The surface this nanobody covers on its target, a bacterial virulence factor domain-containing protein, spans helices and strands, with aromatic side chains flanked by polar and charged ones.

Target sequence: MTSRQGRSRNRRSRSELVVIYWRDIPAQVTARFGEEKMAVTLHRRFQAAIDRAAMVAGKKTYDEYISEWRRTSRPCQGNVEEEARRAAARLEQEYPSDRVRAIASNGGFEESASEEGTS

Starting nanobody: QVQLQESGGGLVQAGGSLRLSCAASGSILSIDYMGWYRQAPGKEREFVATIRGGRPAFYADSVKGRFTISRDNAKNTVYLQMNSLKPEDTAVYYCAVISPGALSDRVLEIYWGQGTQVTVSS

This is the structural model for those sequences.
């Protein structure tokens, strides 16, 4: 055990990990610590899925489209570059193409995807 | 920091055409929109057109069919081709970058250019 861990932590200085979604479709991960930040945009299949989801959902105007963006955030520990890339890699693994396509076909919501197993 | 530089404004007669350009410096993300807003004297700034990564483009109803937005992603530059201009199109036109991925307290962050004057005489 090192004696320095408790003295170096600062609640206001902790890194923040942000994930940007359009409805249930993730698009980007950003980590920041103070002025330092690292943004990782997910594979283009996610961006294509967002555009398809908006079409399926009938989002025809700019205001309707942009109103569905949302963010999530949590504190994280570690290097901002490392944290952003790790979180992005995890999202890429958690959202294979079949899952992303199902969400897009349901207008950007995943809740109806659970019904696939009953056909 | 995103910095935006507009060009291409001017004075033109009704029915004429102008092409606006806006080059962005700094970090532009693939999920970011680039677009144009305008503000006539005594009025609020209003949406004109935006585009993300080349698709889809969105237009205000008042300019649809007359204006065409395009984007050169390699140059981080957005263009607005304005045809069939009317006196009602007279305004300062602002380039904008609209970012869902900005790390602000807001979900969307908008970065503005300095504006370029477009004047359409009757």
């Amino acid at each position: 055990m090192t004696s320095r861990q408790g003295r170096s932590r600062n609640r206001r200085s902790r890194s923040e990990l942000v994930v940007i979604y359009w409805r249930d479709i993730p698009a980007q991960v950003t980590a920041r610590f103070g002025e330092e930040k690292m943004a990782v945009t997910l594979h283009r299949r996610f961006q294509a899925a967002i555009d398809r989801a908006a079409m399926v959902a009938g989002k025809k105007t700019y205001d309707e489209y942009i109103s569905e963006w949302r963010r999530t955030s949590r504190p994280c520990q570690g290097n901002v570059e490392e944290e952003a890339r790790r979180a992005a890699a995890r999202l890429e693994q958690e959202y294979p193409s079949d899952r992303v396509r199902a969400i897009a076909s349901n207008g950007g919501f995943e809740e109806s995807a659970s019904e696939e197993g009953t056909s | 920091q995103v910095q935006l530089q507009e060009s291409g404004g001017g004075l033109v007669q009704a029915g004429g055409s102008l092409r606006l350009s806006c080059a962005a410096s700094g970090s532009i993300l693939s999920i970011d929109y680039m677009g144009w807003y305008r503000q006539a004297p005594g009025k609020e700034r209003e949406f004109v057109a935006t585009i993300r990564g080349g698709r889809p483009a969105f237009y205000a109803d008042s300019v649809k069919g007359r204006f065409t937005i395009s984007r050169d992603n390699a140059k981080n530059t957005v263009y607005l081709q304005m045809n069939s201009l009317k006196p009602e199109d007279t305004a300062v036109y602002y380039c904008a970058v609209i970012s869902p991925g900005a790390l602000s307290d807001r979900v969307l962050e908008i970065y503005w250019g300095q504006g370029t004057q477009v004047t359409v005489s009757s």

All structures and binding effects here come from computation, not experiment. Residues are numbered sequentially along each chain, not by an antibody scheme. Each mutant is built on and compared with the template, the best design so far. CDR1, CDR2 and CDR3 are the nanobody's binding loops.

## Mutant 1

Q: What happens on changing arginine 55 to glycine in CDR2 and leucine 103 to phenylalanine in CDR3?

A: The modelled interface improves, and this becomes the template. Phe103 keeps leucine's packing against target Thr30 and Lys37 and trades Arg32 for Met38; a broad ring may cover these strands better. Binder Pro100 gains a backbone hydrogen bond to target Arg71. Position 55 only grazes target Asp51 either way, though neither mutation is tested alone.

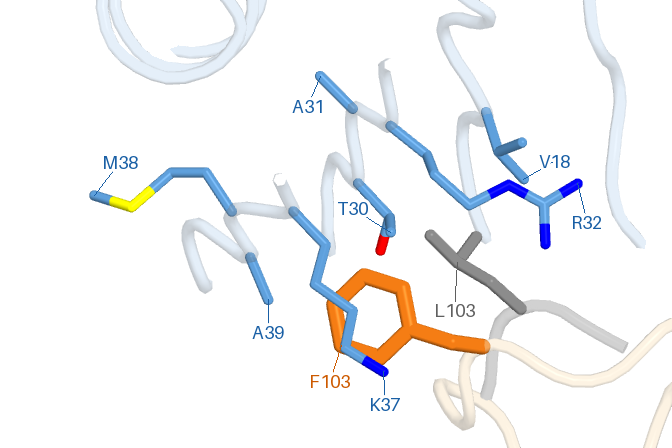
Leucine 103 to phenylalanine near target Thr30, Lys37 and Met38, with the old side chain gray, the new orange and the target blue. Dashes in these pictures mark polar contacts in a single prediction; the text follows the consensus of the predictions, so the two can differ.

## Mutant 2

Q: What about arginine 52 to tyrosine in CDR2, with leucine 108 to isoleucine in CDR3?

A: The pair is predicted to be very damaging. Arg52 hydrogen-bonds to target Gln47 and forms a salt bridge with Asp51, whereas neutral tyrosine engages Tyr65 instead. Ile108 keeps target Ile66 but loses Trp69.

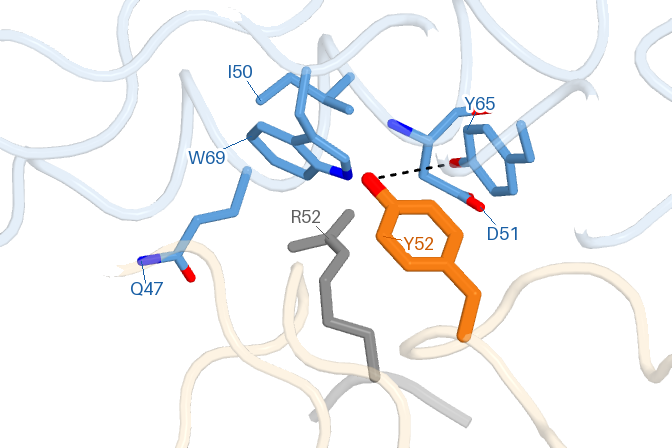
Arginine 52 to tyrosine, near target Gln47, Asp51 and Tyr65.

## Mutant 3

Q: How does CDR3 take phenylalanine 103 to tyrosine and valine 107 to threonine?

A: The result is computed to be unfavorable. Tyr103 rests on target Arg32 instead of Thr30, Lys37 and Met38, and Thr107 gives up valine's packing on target Trp69. Both add hydroxyls where nonpolar surface may fit better.

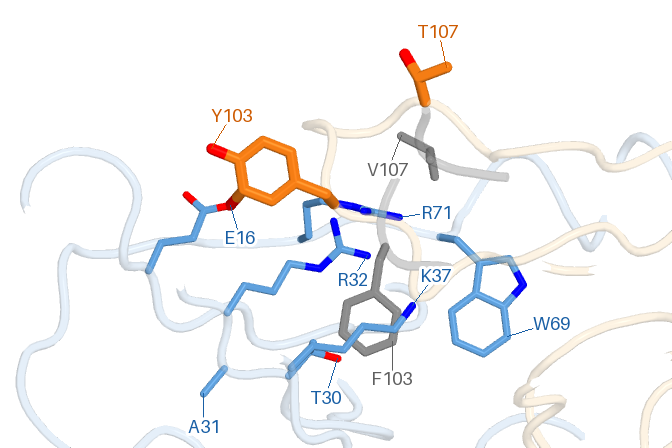
Phenylalanine 103 to tyrosine and valine 107 to threonine, near target Arg32 and Trp69.

## Mutant 4

Q: What follows from isoleucine 31 to leucine in CDR1 and aspartate 105 to glutamine in CDR3?

A: They are predicted to be advantageous together, and join the template. Leu31 retains target Gln28 and Gln47 and adds Ile20, Ala27 and Trp69, perhaps because it branches farther from the backbone. Position 105, previously without a lasting contact, just brushes target Arg71.

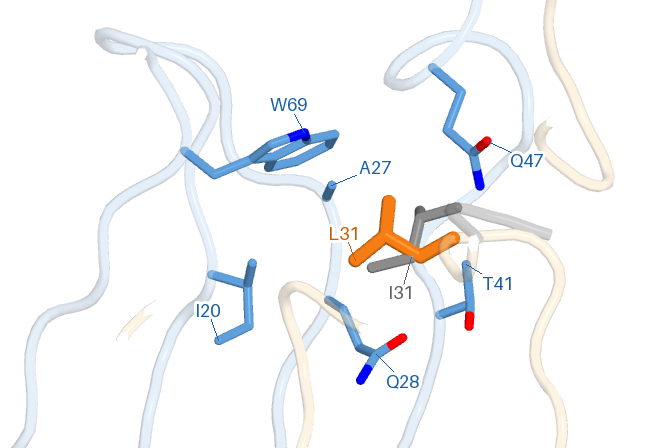
Isoleucine 31 to leucine, near target Ile20, Ala27 and Trp69.

## Mutant 5

Q: How do arginine 52 to threonine and proline 56 to leucine fare in CDR2?

A: The modelled interface deteriorates. Thr52 hydrogen-bonds to target Asp51 but cannot form the salt bridge, and binder Ser30 loses its hydrogen bond to target Gln47. New packing by Leu56 against target Asp51 and Met55 apparently does not compensate.

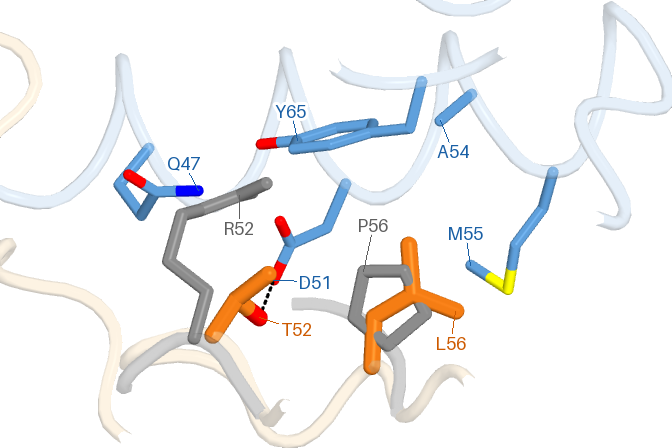
Arginine 52 to threonine and proline 56 to leucine near target Asp51 and Met55, with the old binder laid onto the new pose.

## Mutant 6

Q: What comes of serine 30 to alanine in CDR1 and phenylalanine 58 to glycine in CDR2?

A: This is computed to be highly unfavorable. In the template, Ser30 hydrogen-bonds to target Gln47, and Phe58 lies against target Thr61, Tyr62 and Tyr65. The mutant lacks both hydroxyl and ring and cannot be placed reliably, so its contacts are unknown.

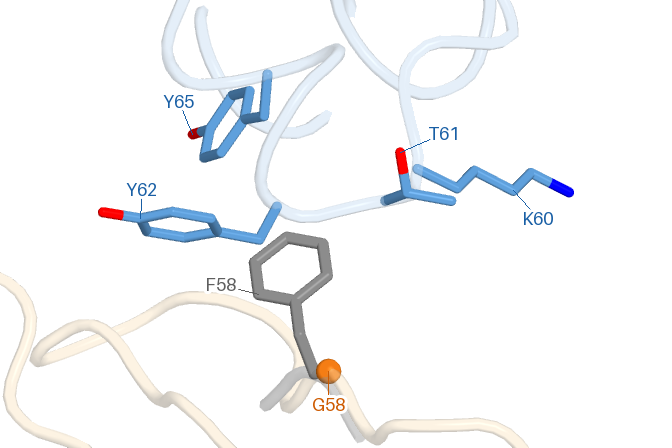
Phenylalanine 58 to glycine, near target Thr61, Tyr62 and Tyr65.

## Mutant 7

Q: And tyrosine 33 to leucine in CDR1, with glycine 101 to threonine in CDR3?

A: The modelled interface deteriorates sharply. Tyr33 packs against target Tyr62, Ile66 and Trp69 and hydrogen-bonds to the last. Leucine, with neither ring nor hydroxyl, touches Tyr62 and Tyr65 instead. Thr101 settles against target Gln28 while binder Leu31 leaves it, which suggests crowding.

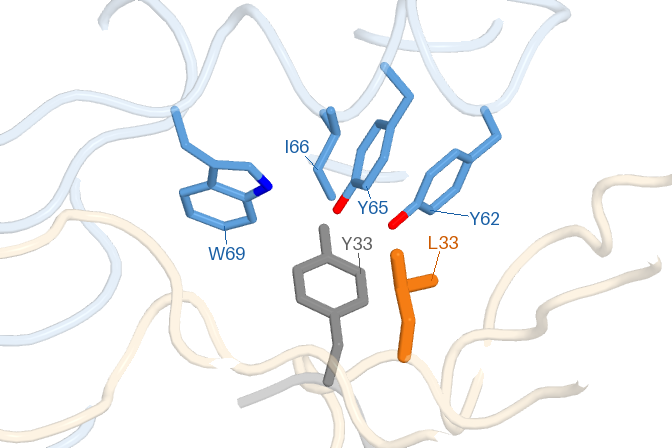
Tyrosine 33 to leucine, near target Tyr62, Ile66 and Trp69.

## Mutant 8

Q: What do tyrosine 33 to arginine and phenylalanine 103 to asparagine do?

A: They are predicted to be severely damaging. The nanobody shifts, with Arg33 bonding to target Asp51 and Tyr65 instead of Trp69. The small, polar Asn103 keeps only target Lys37. A new salt bridge, it seems, need not repay lost aromatic packing.

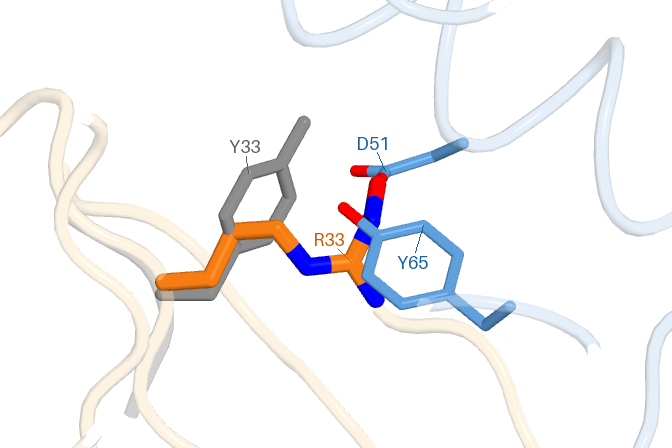
Tyrosine 33 to arginine near target Asp51 and Tyr65, with the old binder laid onto the new pose.

## Mutant 9

Q: Where do serine 30 to asparagine and arginine 52 to glutamine lead?

A: The combination is computed to be unfavorable. Asn30 drops serine's hydrogen bond to target Gln47. Gln52, shorter than arginine and uncharged, loses the bonds to target Gln47, Asp51 and Tyr65. Polarity alone is probably not enough.

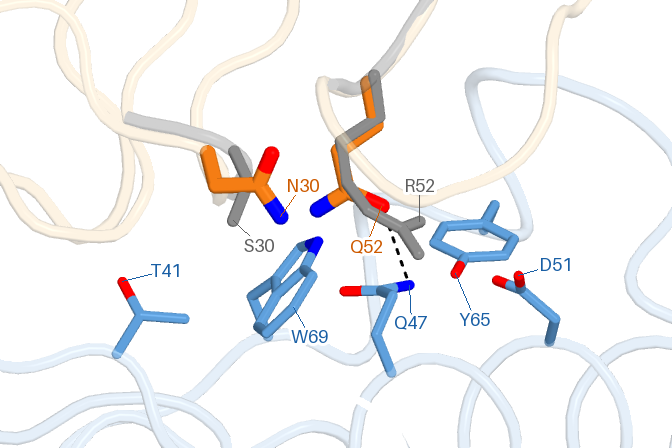
Arginine 52 to glutamine and serine 30 to asparagine, near target Gln47 and Asp51.

## Mutant 10

Q: What about phenylalanine 58 to threonine, with serine 104 to glutamate in CDR3?

A: These mutations are predicted to be very damaging, and no dependable binding position emerges. Threonine lacks the ring that meets target Tyr62 and Tyr65, while glutamate adds charge where Ser104 has a backbone hydrogen bond to target Arg71. Either could be responsible.

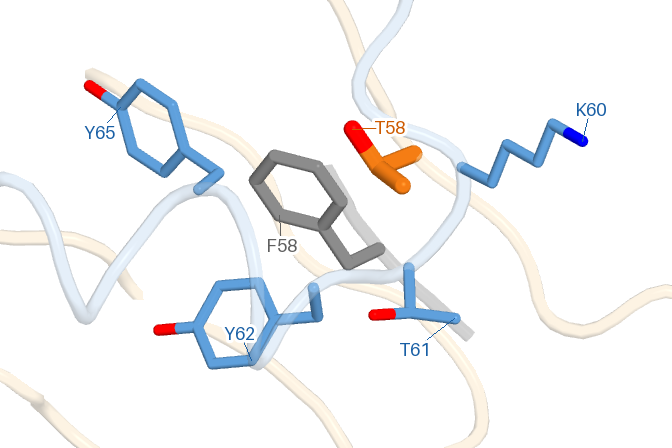
Phenylalanine 58 to threonine, near target Tyr62 and Tyr65.

## Mutant 11

Q: How does CDR3 respond to proline 100 to tryptophan and arginine 106 to glutamine?

A: The modelled interface deteriorates greatly. Both positions lose backbone hydrogen bonds to target Arg71. Trp100 keeps target Trp69 and reaches Ile20, but binder Leu31 loses both, and binder Tyr33 loses its bond to Trp69. The bulky ring probably displaces its neighbors.

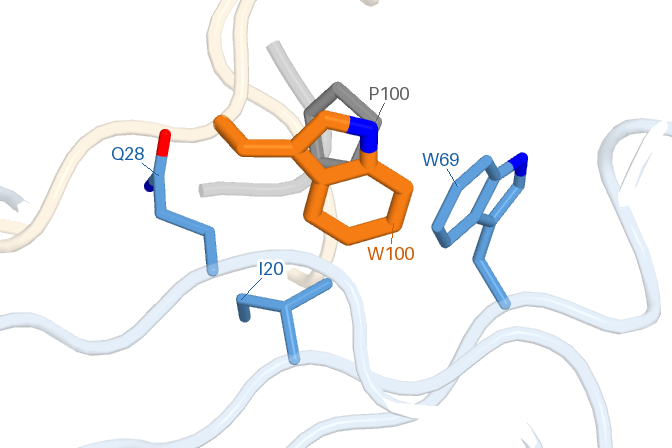
Proline 100 to tryptophan, near target Ile20 and Trp69.

## Mutant 12

Q: What comes of glycine 54 to leucine in CDR2 and isoleucine 110 to tyrosine in CDR3?

A: The pair is computed to be favorable and enters the template. Where glycine merely skims the surface, Leu54 packs against the target's helical Arg44 and Gln47, plausibly along their side-chain carbons. Tyr110 lightly touches target Tyr62 and Ile66, where isoleucine has no steady partner. Binder Gly101 also gains a backbone hydrogen bond to target Gln28.

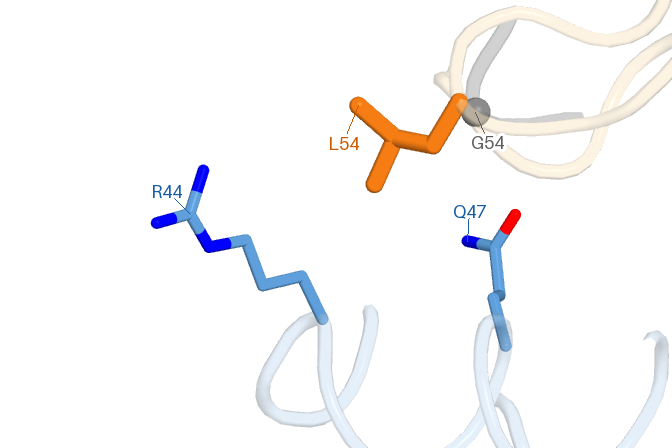
Glycine 54 to leucine, near target Arg44 and Gln47.

## Mutant 13

Q: How do leucine 54 to serine and phenylalanine 103 to leucine fare?

A: Together they are predicted to be damaging. The smaller Ser54 gives up packing on target Arg44 and Gln47. Leu103 still meets target Thr30 and Lys37 but loses Met38, Ala39 and a backbone hydrogen bond to Arg32. Reduced coverage is a likely cause.

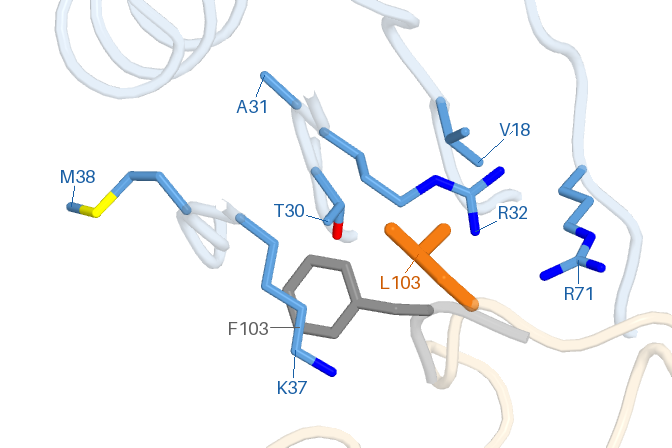
Phenylalanine 103 to leucine, near target Thr30, Arg32 and Met38.

## Mutant 14

Q: What follows from leucine 31 to valine, with alanine 102 to glutamate in CDR3?

A: The outcome is computed to be strongly unfavorable. The shorter Val31 misses target Ile20 and Trp69. Glu102 adds hydrogen bonds to target Gln28 and Thr30 and a salt bridge to Lys37, yet binder Pro100 and Gly101 lose their backbone hydrogen bonds, suggesting a disturbed loop.

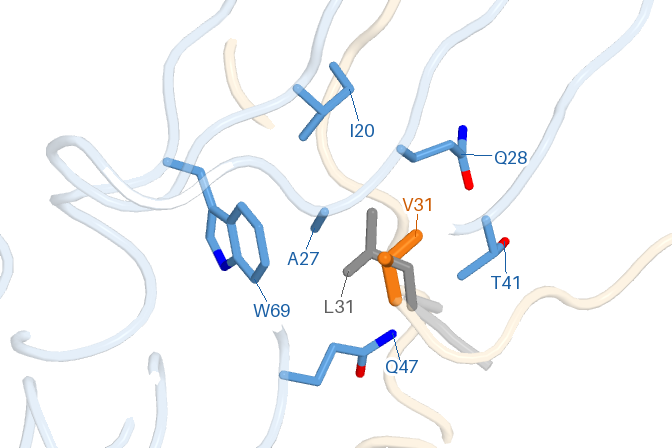
Leucine 31 to valine, near target Ile20, Ala27 and Trp69.

## Mutant 15

Q: And phenylalanine 58 to alanine with leucine 108 to isoleucine?

A: The modelled interface deteriorates severely, leaving the nanobody's placement uncertain. Alanine removes the ring covering target Lys60, Thr61, Tyr62 and Tyr65, while isoleucine reshapes the side chain that meets target Ile66 and Trp69. Their effects cannot be separated.

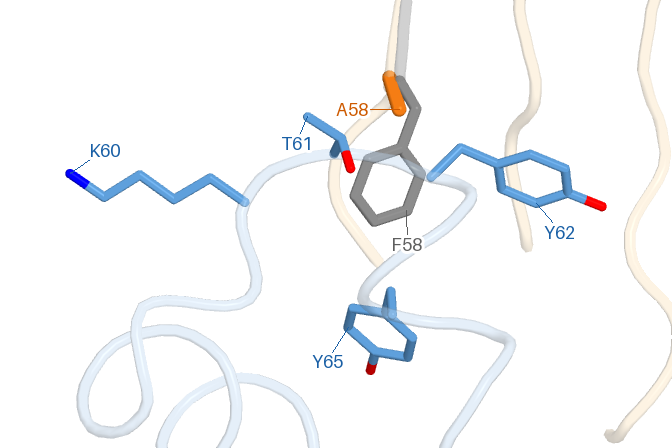
Phenylalanine 58 to alanine near target Tyr62 and Tyr65, with the mutant laid onto the template's pose.

## Mutant 16

Q: What do leucine 31 to tryptophan and glycine 55 to glutamate do?

A: They are predicted to be highly damaging. Trp31 gains target Ile50 but loses Ile20 and Gln28, and binder Ser30 and Arg52 lose hydrogen bonds to target Gln47 and Tyr65, respectively. The ring may be too large. Glu55, like glycine, only grazes target Asp51, though their like charges could repel.

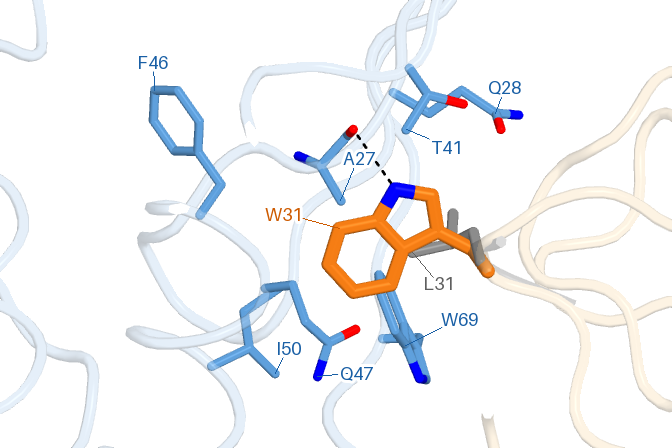
Leucine 31 to tryptophan, near target Gln47, Ile50 and Trp69.

## The resulting design

Mutant 12 is the best overall, with a confidently modelled interface predicted to be far better than the starting one. It carries isoleucine 31 to leucine, glycine 54 to leucine, arginine 55 to glycine, leucine 103 to phenylalanine, aspartate 105 to glutamine and isoleucine 110 to tyrosine.

Final nanobody: QVQLQESGGGLVQAGGSLRLSCAASGSILSLDYMGWYRQAPGKEREFVATIRGLGPAFYADSVKGRFTISRDNAKNTVYLQMNSLKPEDTAVYYCAVISPGAFSQRVLEYYWGQGTQVTVSS

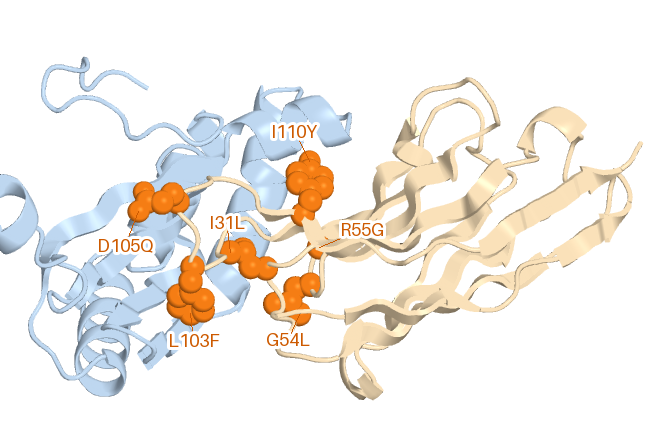
The final complex, with the target pale blue, the binder pale orange and side chains that differ from the start as orange spheres.

Because mutations come in pairs, each position's preference is an inference. On the target's aromatic patch of Tyr62, Tyr65 and Trp69, the predictions favor binder rings, Tyr33 and Phe58, supported by nonpolar Val107 and Leu108. Along the target helix bearing Arg44, Gln47 and Asp51, they favor a long, positive Arg52, a small hydrogen-bonding Ser30 and a hydrophobic Leu54. Against the strands, they favor a medium-sized Leu31, an aromatic Phe103 and compact residues at 100 to 102, which preserve backbone hydrogen bonds to target Gln28 and Arg71.

The predictions disfavor removing those binder rings, neutralizing position 52, placing tryptophan at 31 or 100, and gaining new salt bridges at the expense of existing packing and backbone hydrogen bonds.